Changing an antibody Fv against a Uma2 family endonuclease

The target was the Uma2 family endonuclease from Hymenobacter sp. BRD67: MGKRYNSLSLAPTTAIEILSPTQALDLLITKIREFYFPAGVQSAWLIAPAVKSVYLFLPGQPAKVYGSGTLHDPITQFDVSLEALFK

Starting Fv, numbered sequentially along each chain: VH: QVQLVQSGAEVKKPGASVKVSCKASGFTSTSSFSHWVRQAPGQRLEWMGWIVIRSGKTIYDAKFQGRVTITRDTSASTAYMELSSLRSEDTAVYYCARNLEKILTAAVWGQGTLVTVSS VL: DIVMTQSPDSLAVSLGERATINCKSSQSVFDAMINKYELAWYQQKPGQPPKLLIYWASTRESGVPDRFSGSGSGTDFTLTISSLQAEDVAVYYCKQDELEDTFGGGTKVEIK

The predicted pose of the binder on its target:
């Protein structure tokens, strides 16, 4: 008989979410810090197309907000240009 | 064994406020969210908002914004929902509910509190 | 707000037959943080609080009989009761947890 697991016990290392309207931002930040990081997510990206911004969240650190330039995720070592992302 | 126990039924006049309590027991962590949901007679379930137990942060449904206040007292393991400027349309059973660890979905529900608003 | 639309409003099914309830969301309820649809199904009997049946669209809650199953993706979801029992007479609600939680209008299931 196989073990029963919920998928949060195997949470992804990095999660990326595209924001809907601005009023959802506070909800998503709360979920990231109070739920997803305790469940094992190590970095999270919130992409906000309406304001051409990306929020990078790491456990125990203030969010980093990128409006231009290059985002670097220290967990994945991935870099992304905001110009390329929003083109 | 986890449970949520709510305060007793209330009868209120229009324009008054009501505050319903929801005492949690048997929870091994401060599971993240305490939800409030109401149901008018013969109507569907209607989500009002939630509070993060650990931080006290709240999110309210737009329909109730400005009239509802959700709070908690962590030392008493109790959440509260206060609804102001009551109208007859606010007559409903009010439920508290909580997610369990690792799911966002409300899984544990209180028994419900009937609030009757009548002149 | 994400609007949740259930169909039908009511459903009469013979004992032992299959009951199918549909739920449509006005926008995606996909939670990319955990790669799951934040879609739940609840059963509510008269005078009782709702009881969670299904979360993440298709995961059955502990203690729920396996005749209950959930399926769907995107914006379209289904609760199926494979062989209706007398104790399954209830109102069934879908609910999304991706944004501010919202419930569907409910589907009343009765014995034909």
């Amino acid at each position: 008989m196989g073990k029963r697991y919920n998928s949060l016990s195997l949470a992804p290392t990095t999660a990326i979410e595209i924001l809907s309207p601005t009023q959802a931002l506070d909800l998503l930040i709360t979920k990231i810090r109070e739920f997803y990081f305790p469940a094992g997510v190590q970095s999270a990206w919130l992409i906000a197309p309406a304001v051409k911004s990306v929020y990078l969240f790491l456990p125990g650190q203030p969010a980093k907000v990128y409006g231009s330039g290059t985002l670097h995720d220290p967990i994945t070592q991935f870099d992304v240009s905001l110009e390329a992302l929003f083109k | 064994q986890v449970q949520l126990v709510q305060s007793g039924a209330e009868v209120k006049k229009p324009g008054a406020s009501v505050k319903v309590s929801c005492k949690a027991s048997g929870f091994t962590s401060t599971s993240s969210f305490s939800h409030w949901v109401r149901q008018a007679p013969g109507q569907r379930l209607e989500w009002m908002g939630w509070i993060v137990i650990r931080s006290g942060k709240t999110i309210y449904d737009a329909k109730f914004q400005g009239r509802v206040t959700i709070t908690r007292d962590t030392s008493a393991s109790t959440a509260y929902m206060e609804l102001s400027s009551l109208r007859s349309e606010d007559t409903a059973v009010y439920y508290c509910a909580r997610n369990l660890e690792k799911i966002l979905t409300a899984a544990v529900w209180g028994q419900g509190t009937l609030v009757t608003v009548s002149s | 707000d994400i609007v949740m639309t259930q169909s039908p409003d009511s459903l009469a099914v013979s004992l032992g037959e299959r009951a199918t309830i549909n739920c449509k969301s006005s926008q995606s309820v996909f939670d990319a943080m955990i790669n799951k649809y934040e879609l739940a199904w609840y059963q509510q009997k008269p005078g009782q609080p709702p009881k969670l049946l299904i979360y993440w669209a298709s995961t059955r809650e502990s203690g729920v009989p396996d005749r209950f199953s959930g399926s769907g993706s995107g914006t379209d979801f289904t609760l199926t009761i494979s062989s209706l029992q007398a104790e399954d007479v209830a109102v069934y609600y879908c609910k999304q947890d991706e944004l501010e939680d919202t419930f569907g209008g409910g589907t009343k299931v009765e014995i034909k």

All structures and binding outcomes here were computer predictions rather than measurements.

Round 1. Tyrosine went in place of VH Asn99, arginine in place of VL Gln27 and serine in place of VL Lys36. Asn99 had grazed target Phe35, Gln27 had grazed target Ser20, and Lys36 had no regular partner. Swapped into the starting design, the trio was predicted to impair binding. The variant could not be placed reliably, and such faint original contacts did not explain why.

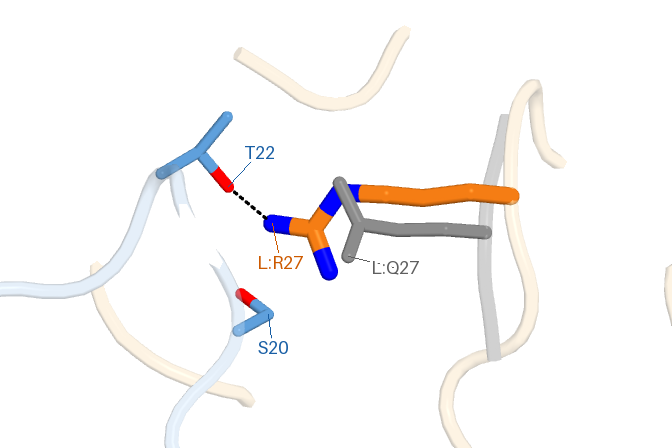
Arginine in place of VL Gln27 near target Ser20 and Thr22, with the old side chain gray, the new one orange and target residues blue. The close-ups each come from a single predicted structure, whose polar contacts are dashed; the text follows the consensus of the predictions, so the two can differ.

Round 2. This round put serine in place of VH Val52, which lay against target Glu34, and prolines in place of VL Gln27 and Glu38, which brushed target Ser20 and Tyr36 respectively. Binding was predicted to stay about the same, so the swaps were dropped. Ser52 hydrogen-bonded to Glu34, while neither proline held a contact. The pose shifted, with VL Asp31 and Glu98 gaining salt bridges to target Lys31 and VH Trp50 leaving target Leu27, so gains may have offset losses.

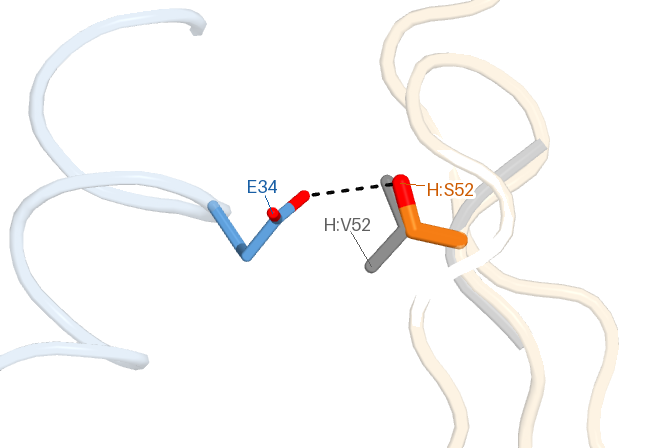
Serine in place of VH Val52 beside target Glu34, with the old binder laid onto the new pose.

Round 3. Tyrosines went in place of VH Ser55, which skimmed target Glu34, and VH Lys102 and Ile103, which skimmed target Phe35. Carrying these, the binder was expected to attach less firmly. No dependable pose emerged; three large rings may have crowded the loops.

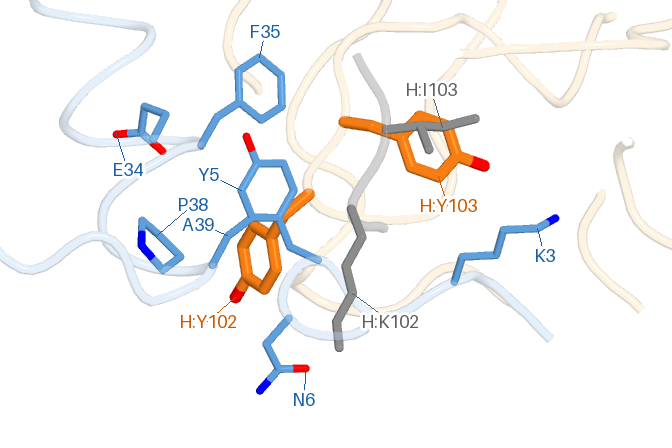
Tyrosines in place of VH Lys102 and Ile103 near target Glu34, Phe35, Pro38 and Ala39.

Round 4. The swaps were leucine in place of VH Ile59, glutamate in place of VL Phe30 and asparagine in place of VL Asp97. Ile59 had rested on target Asp26 and Leu27, Phe30 had no lasting contact, and Asp97 had a backbone hydrogen bond with target Lys31. Predicted affinity stayed roughly as it was, and nothing was kept. Leu59 and Asn97 only grazed Leu27 and Lys31, and Glu30 found no partner, suggesting the weakened contacts were dispensable.

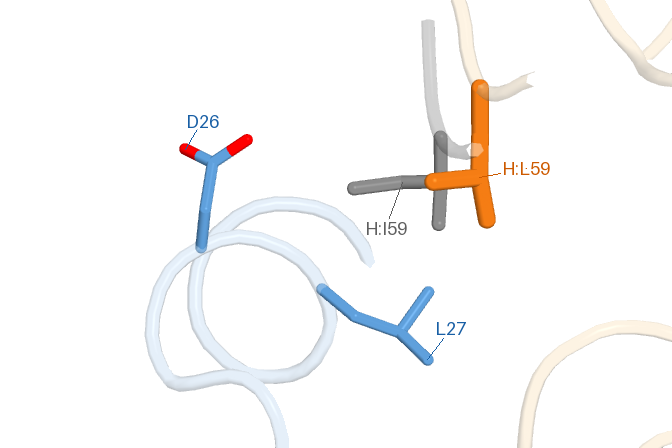
Leucine in place of VH Ile59 beside target Asp26 and Leu27.

Round 5. VL received phenylalanine in place of Trp56 and tyrosine in place of Arg60, neither previously in steady contact, plus glutamate in place of Asp97, the partner of target Lys31. The combination was modelled as roughly affinity-neutral and set aside. Phe56 and Tyr60 stayed off the target, and Glu97 kept the hydrogen bond, plausibly because it used the backbone.

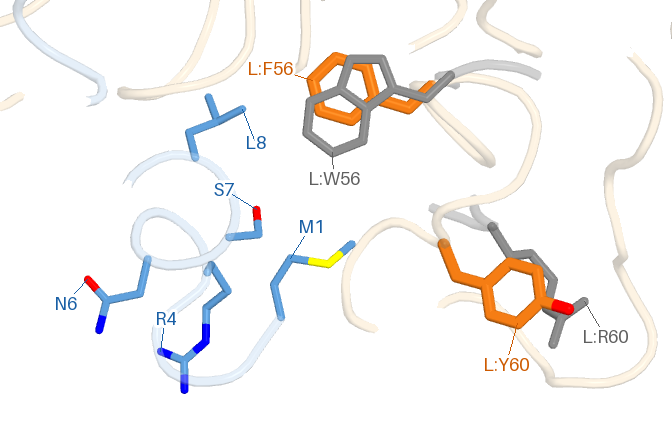
Phenylalanine in place of VL Trp56 and tyrosine in place of VL Arg60 near target Met1, Arg4 and Leu8.

Round 6. Valine went in place of VH Ile59, leucine in place of VH Ile103 and methionine in place of VL Phe30. Ile59 had touched target Asp26 and Leu27, Ile103 had brushed target Phe35, and Phe30 had no steady partner. These had little effect on computed binding and were not retained. Val59 still met Leu27 and the other two positions behaved as before, as might be expected of hydrophobic exchanges at lightly used sites.

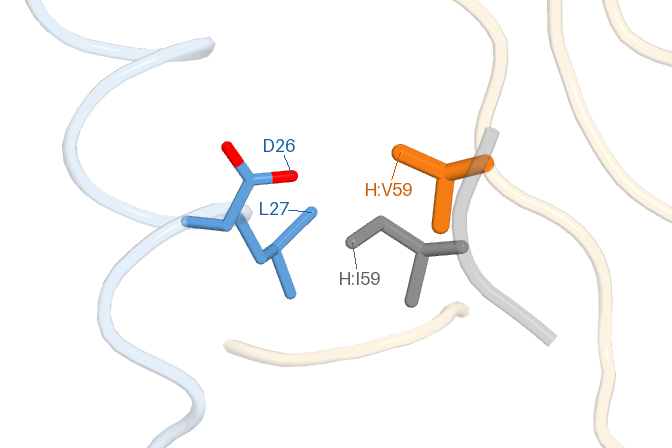
Valine in place of VH Ile59 beside target Asp26 and Leu27.

Round 7. VH took valine in place of Arg54 and glutamate in place of Lys57, which had formed salt bridges with target Glu34 and Asp26 respectively, plus leucine in place of Ile103 by target Phe35. Swapped into the working design, they impaired predicted binding, and no trustworthy pose was found. Leu103 had been tolerated in round 6, so the likelier cause was removing two positive charges and adding a negative one opposite an acidic surface.

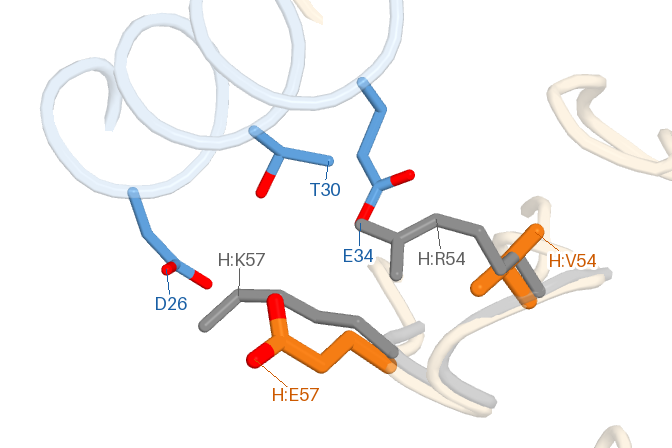
Valine in place of VH Arg54 and glutamate in place of VH Lys57 near target Asp26, Thr30 and Glu34, with the variant laid onto the earlier pose.

Round 8. This round tried proline in place of VH Leu104, asparagine in place of VL Asp31 and histidine in place of VL Lys36. Leu104 had nestled against target Lys31 and Phe35, Asp31 had hydrogen-bonded to target Tyr36, and Lys36 had no regular contact. The set was predicted to weaken binding, and the complex could not be modelled with confidence. Proline may have cost hydrophobic contact and bent CDR-H3, though it was not tested alone.

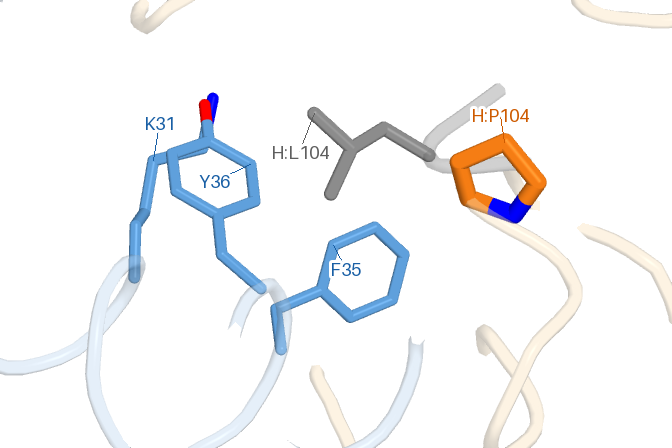
Proline in place of VH Leu104 near target Lys31, Phe35 and Tyr36.

Round 9. Methionine went in place of VH Ser34, glycine in place of VL Ala32 and tyrosine in place of VL Glu100. Ser34 had no stable contact, Ala32 had skimmed the target strand from Ala15 to Glu17, and Glu100 had skimmed target Gln23 and Leu27. With these, the binder was expected to attach more firmly, and it became the working design. Gly32 made a backbone hydrogen bond with Glu17, Tyr100 lay on target Ala24 and Leu27, and Met34 stayed out of contact. Glycine's flexibility may have helped, and a ring probably suited that nonpolar patch better than a carboxylate.

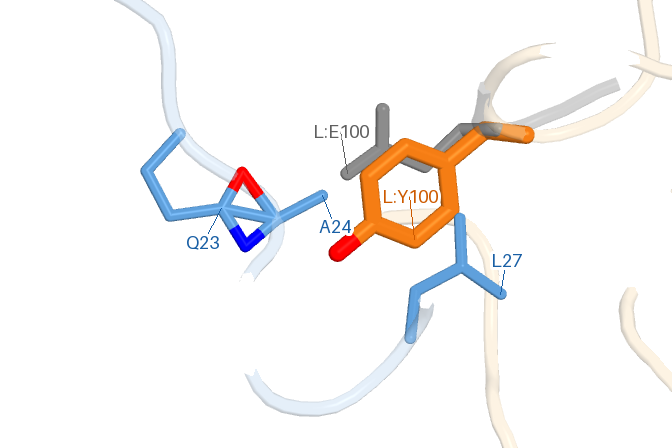
Tyrosine in place of VL Glu100 beside target Gln23, Ala24 and Leu27.

Round 10. VL received leucine in place of Ile34, which leaned on target Tyr36, tyrosine in place of the unengaged Arg60, and glutamate in place of Asp97, backbone-bonded to target Lys31. Predicted affinity weakened. Leu34 added target Phe35 and Tyr60 reached target Arg4 and Tyr5, but Glu97 lost its bond, VH Trp50 left target Leu27, and VH Ser55 lost a hydrogen bond to target Glu34. New peripheral contacts apparently did not repay losses along the target helix.

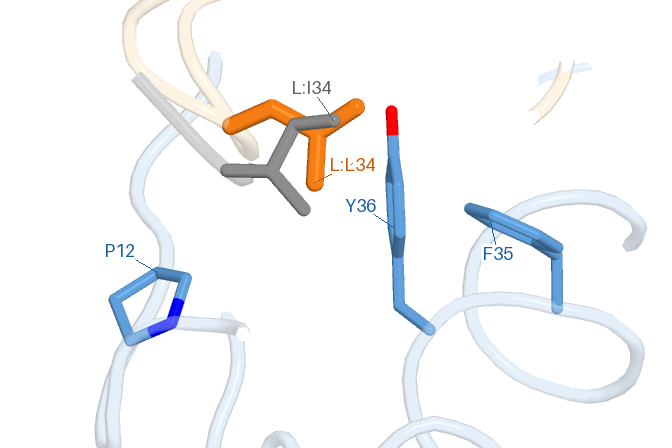
Leucine in place of VL Ile34 near target Pro12, Phe35 and Tyr36.

Round 11. The VL swaps were lysine in place of Met33, phenylalanine in place of Ile34 and methionine in place of Leu99. Met33 had sat among target Ala15, Glu17, Ile32, Tyr36 and Ala44, Ile34 had touched target Tyr36, and Leu99 had loosely met target Thr22, Ala24, Leu27 and Lys31. The variant was modelled as affinity-reducing, with no reliable pose. Putting a charge into Met33's mostly hydrophobic pocket was one plausible cause.

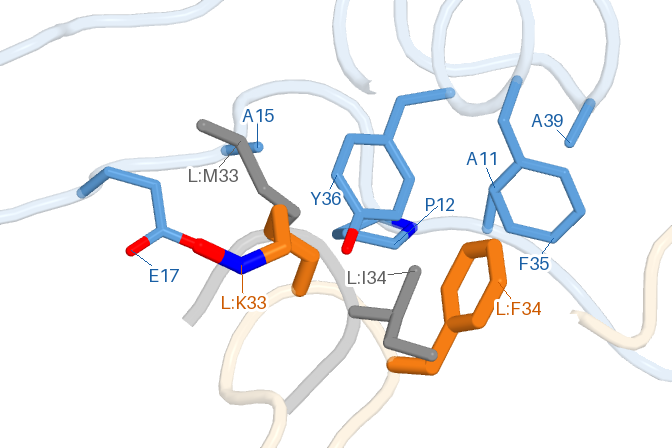
Lysine in place of VL Met33 and phenylalanine in place of VL Ile34 near target Ala15, Glu17, Phe35 and Tyr36.

Round 12. Asparagine went in place of VH Ser31, which grazed target Glu34, valine in place of VL Ile34 on target Tyr36, and aspartate in place of VL Leu99, loosely set near target Ala24. Together they improved computed binding and were carried forward. Asn31 and Asp99 hydrogen-bonded to the backbone of target Phe35 and Ala24 respectively, Asp99 also pressed against target Gln23, and Val34 kept Tyr36. VH Arg54 and Lys57 gained hydrogen bonds too, to the Glu34 backbone and target Thr30. Short polar side chains seemed well suited to exposed backbone at the helix ends.

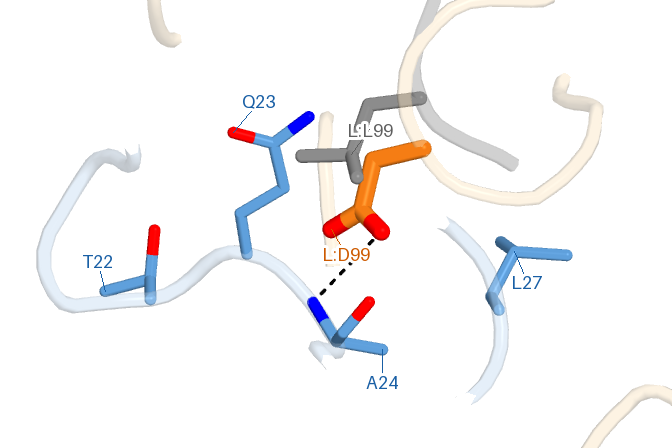
Aspartate in place of VL Leu99 near target Thr22, Gln23, Ala24 and Leu27.

Round 13. This round put aspartate in place of VH Glu101, serine in place of VL Asp31 and arginine in place of VL Glu98. Glu101 had brushed target Leu8 and Phe35. Both VL acids had sat near the like charge of target Glu17, with Asp31 hydrogen-bonded to target Tyr36 and Glu98 to target Gln23 and Lys31. Swapped into the working design, the three boosted predicted binding and were kept. Arg98 formed a salt bridge with Glu17 and hydrogen bonds with Gln23 and the backbone of target Ile18, while Ser31 and Asp101 made only light contact. Turning repulsion at Glu17 into attraction was the likely reason.

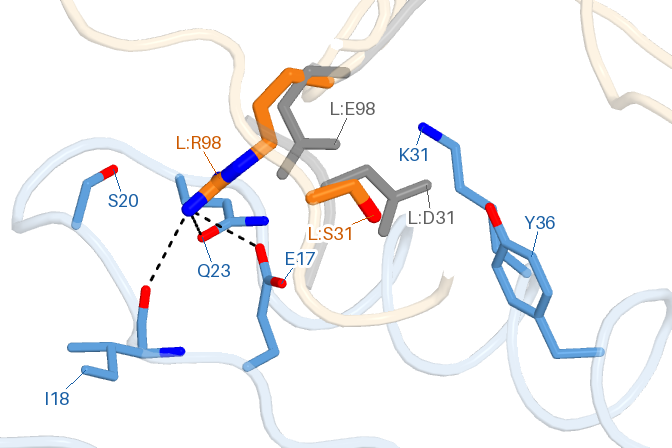
Arginine in place of VL Glu98 and serine in place of VL Asp31 near target Glu17, Ile18, Gln23 and Tyr36.

Round 14. VL took threonine in place of Gln27, asparagine in place of Phe30 and valine in place of Met33. Gln27 had hydrogen-bonded to target Ser20 and Thr22, Phe30 had grazed target Glu17, and Met33 had lodged among target Ala15, Glu17, Ile32 and Tyr36. Binding was predicted to weaken. Thr27 and Asn30 held no contacts, and Val33 kept only Ala15 and Tyr36, so the shorter side chains probably lacked reach.

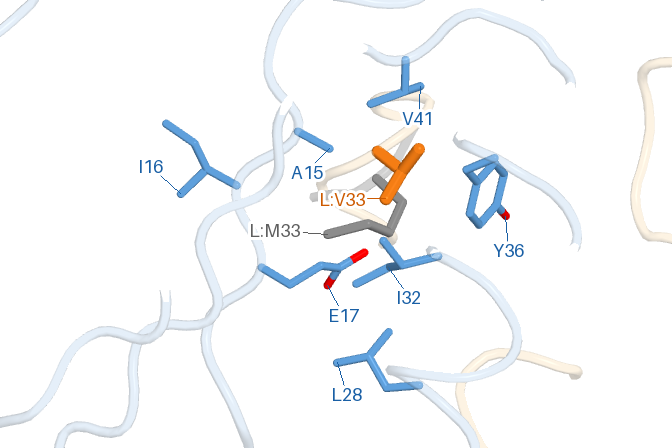
Valine in place of VL Met33 near target Ala15, Glu17, Ile32 and Tyr36.

Round 15. Phenylalanine went in place of VH Ile59 on target Leu27, aspartate in place of VL Gly32, backbone-bonded to target Glu17, and leucine in place of VL Asp99, bonded to the backbone of target Ala24. Carrying these, the binder was expected to attach far less firmly. Phe59 spread onto target Asp26 and Thr30, but Leu99 lost the Ala24 bond, and Asp32, while keeping its backbone bond, brought negative charge beside Glu17. That repulsion and the lost bond probably both contributed.

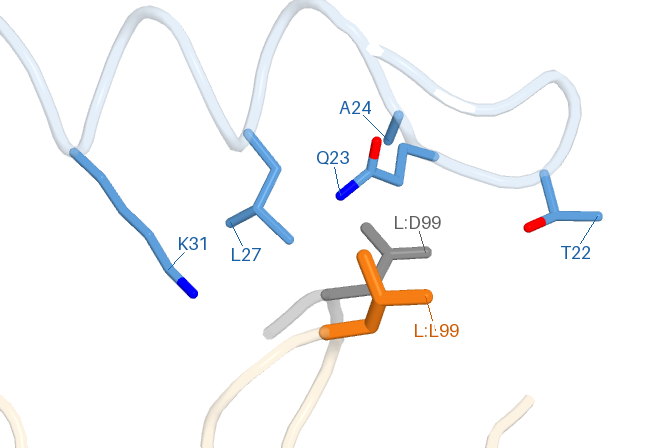
Leucine in place of VL Asp99 near target Gln23, Ala24 and Leu27.

Round 16. The swaps were serine in place of VH Ile59 on target Leu27, glutamate in place of VL Phe30 near target Glu17, and tyrosine in place of VL Met33 in the pocket by target Ile32. Predicted affinity fell sharply. Ser59 made only faint contact and Glu30 had no steady partner. Tyr33 touched more residues, including target Pro12, Phe35 and Ala39, but missed Ala15 and Ile32, while VL Val34 and Glu38 lost target Tyr36. The ring may have been too bulky for the pocket, unsettling its neighbors.

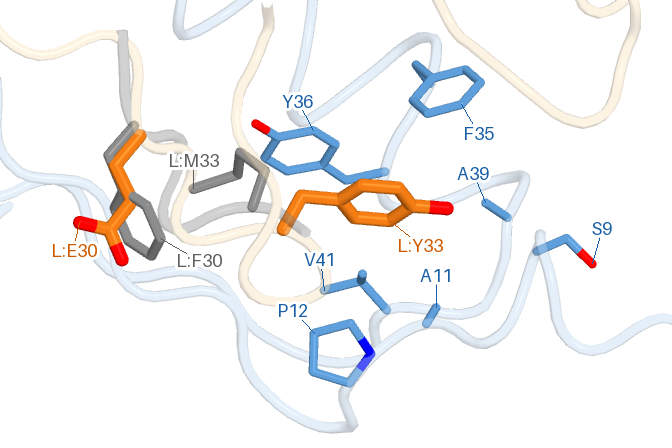
Tyrosine in place of VL Met33 and glutamate in place of VL Phe30 near target Pro12, Phe35, Tyr36 and Ala39.

Round 17. Tyrosine went in place of VH Val52 and valine in place of VH Ser55, both partners of target Glu34, with asparagine in place of VL Arg98, which held target Glu17, Ile18 and Gln23. The variant was modelled as affinity-reducing. Tyr52 gained a bond to the Glu34 backbone, but Val55 lost serine's hydrogen bond, and Asn98 made only glancing contacts. Asparagine presumably lacked the length and charge to stand in for arginine.

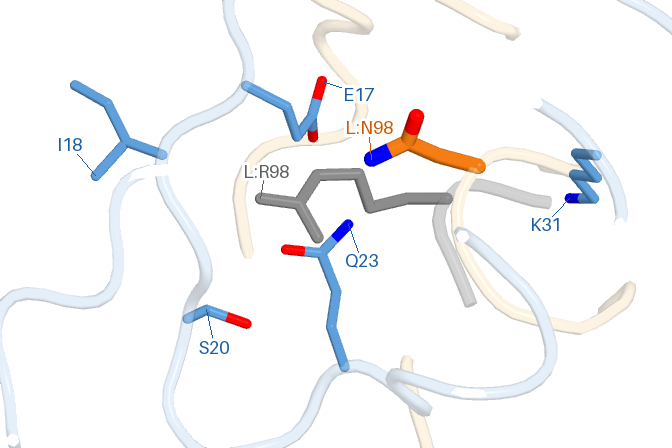
Asparagine in place of VL Arg98 near target Glu17, Ile18 and Gln23.

Round 18. This round tried phenylalanine in place of VH Leu100, leucine in place of VL Asp99 and phenylalanine in place of VL Tyr100. Leu100 had brushed target Phe35, Asp99 had engaged target Gln23 and Ala24, and Tyr100 had covered target Ala24 and Leu27. The set weakened computed binding. VH Phe100 reached target Arg4, and VL Phe100 kept tyrosine's contacts. Leu99 met Ala24 and target Leu28 without the hydrogen bond, and VL Gln27 and Arg98 lost bonds to target Thr22 and Gln23. Thinning that polar network was the likely cost.

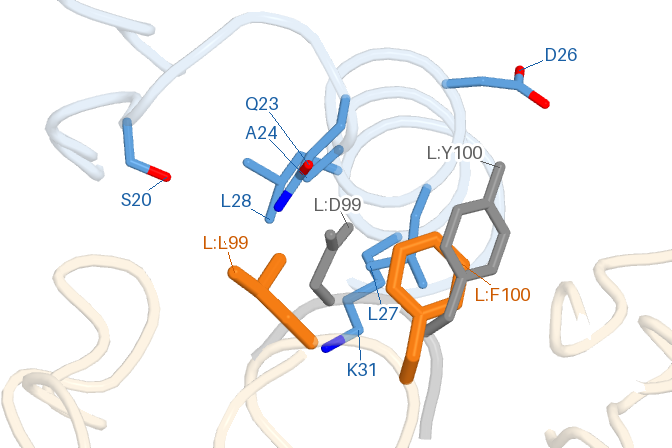
Leucine in place of VL Asp99 and phenylalanine in place of VL Tyr100 near target Gln23, Ala24, Leu27 and Leu28.

The best design came from round 13 and combined the swaps of rounds 9, 12 and 13. It was predicted to bind far better than the start, with moderate confidence in the modelled interface: VH: QVQLVQSGAEVKKPGASVKVSCKASGFTSTNSFMHWVRQAPGQRLEWMGWIVIRSGKTIYDAKFQGRVTITRDTSASTAYMELSSLRSEDTAVYYCARNLDKILTAAVWGQGTLVTVSS VL: DIVMTQSPDSLAVSLGERATINCKSSQSVFSGMVNKYELAWYQQKPGQPPKLLIYWASTRESGVPDRFSGSGSGTDFTLTISSLQAEDVAVYYCKQDRDYDTFGGGTKVEIK

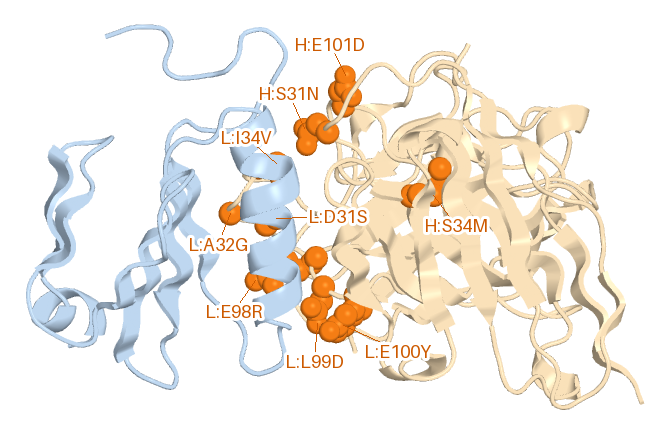
The final complex, with the target pale blue, the binder pale orange and side chains that differ from the start as orange spheres.

Since swaps always came in threes, the preferences at single positions remained inferences. Around target Glu17, the predictions favored a long positive side chain at VL Arg98, a small neutral one at VL Ser31 and glycine at VL position 32. Along target Ser20 to Ala24, they favored hydrogen-bonding partners, VL Gln27 and Asp99. Target Glu34 was served by positive VH Arg54 and polar VH Ser55, with VH Lys57 nearby on target Thr30.

The nonpolar contacts they favored were rings at VL Tyr100 and VH Trp50 over target Leu27, VH Leu104 against target Lys31, Phe35 and Tyr36, and a long, flexible VL Met33 among target Ala15, Ile32 and Tyr36. They argued against acids facing target Glu17 or Asp26, charged, short or bulky replacements for VL Met33, a return to leucine at VL position 99, and trading established hydrogen bonds for extra contact at the rim.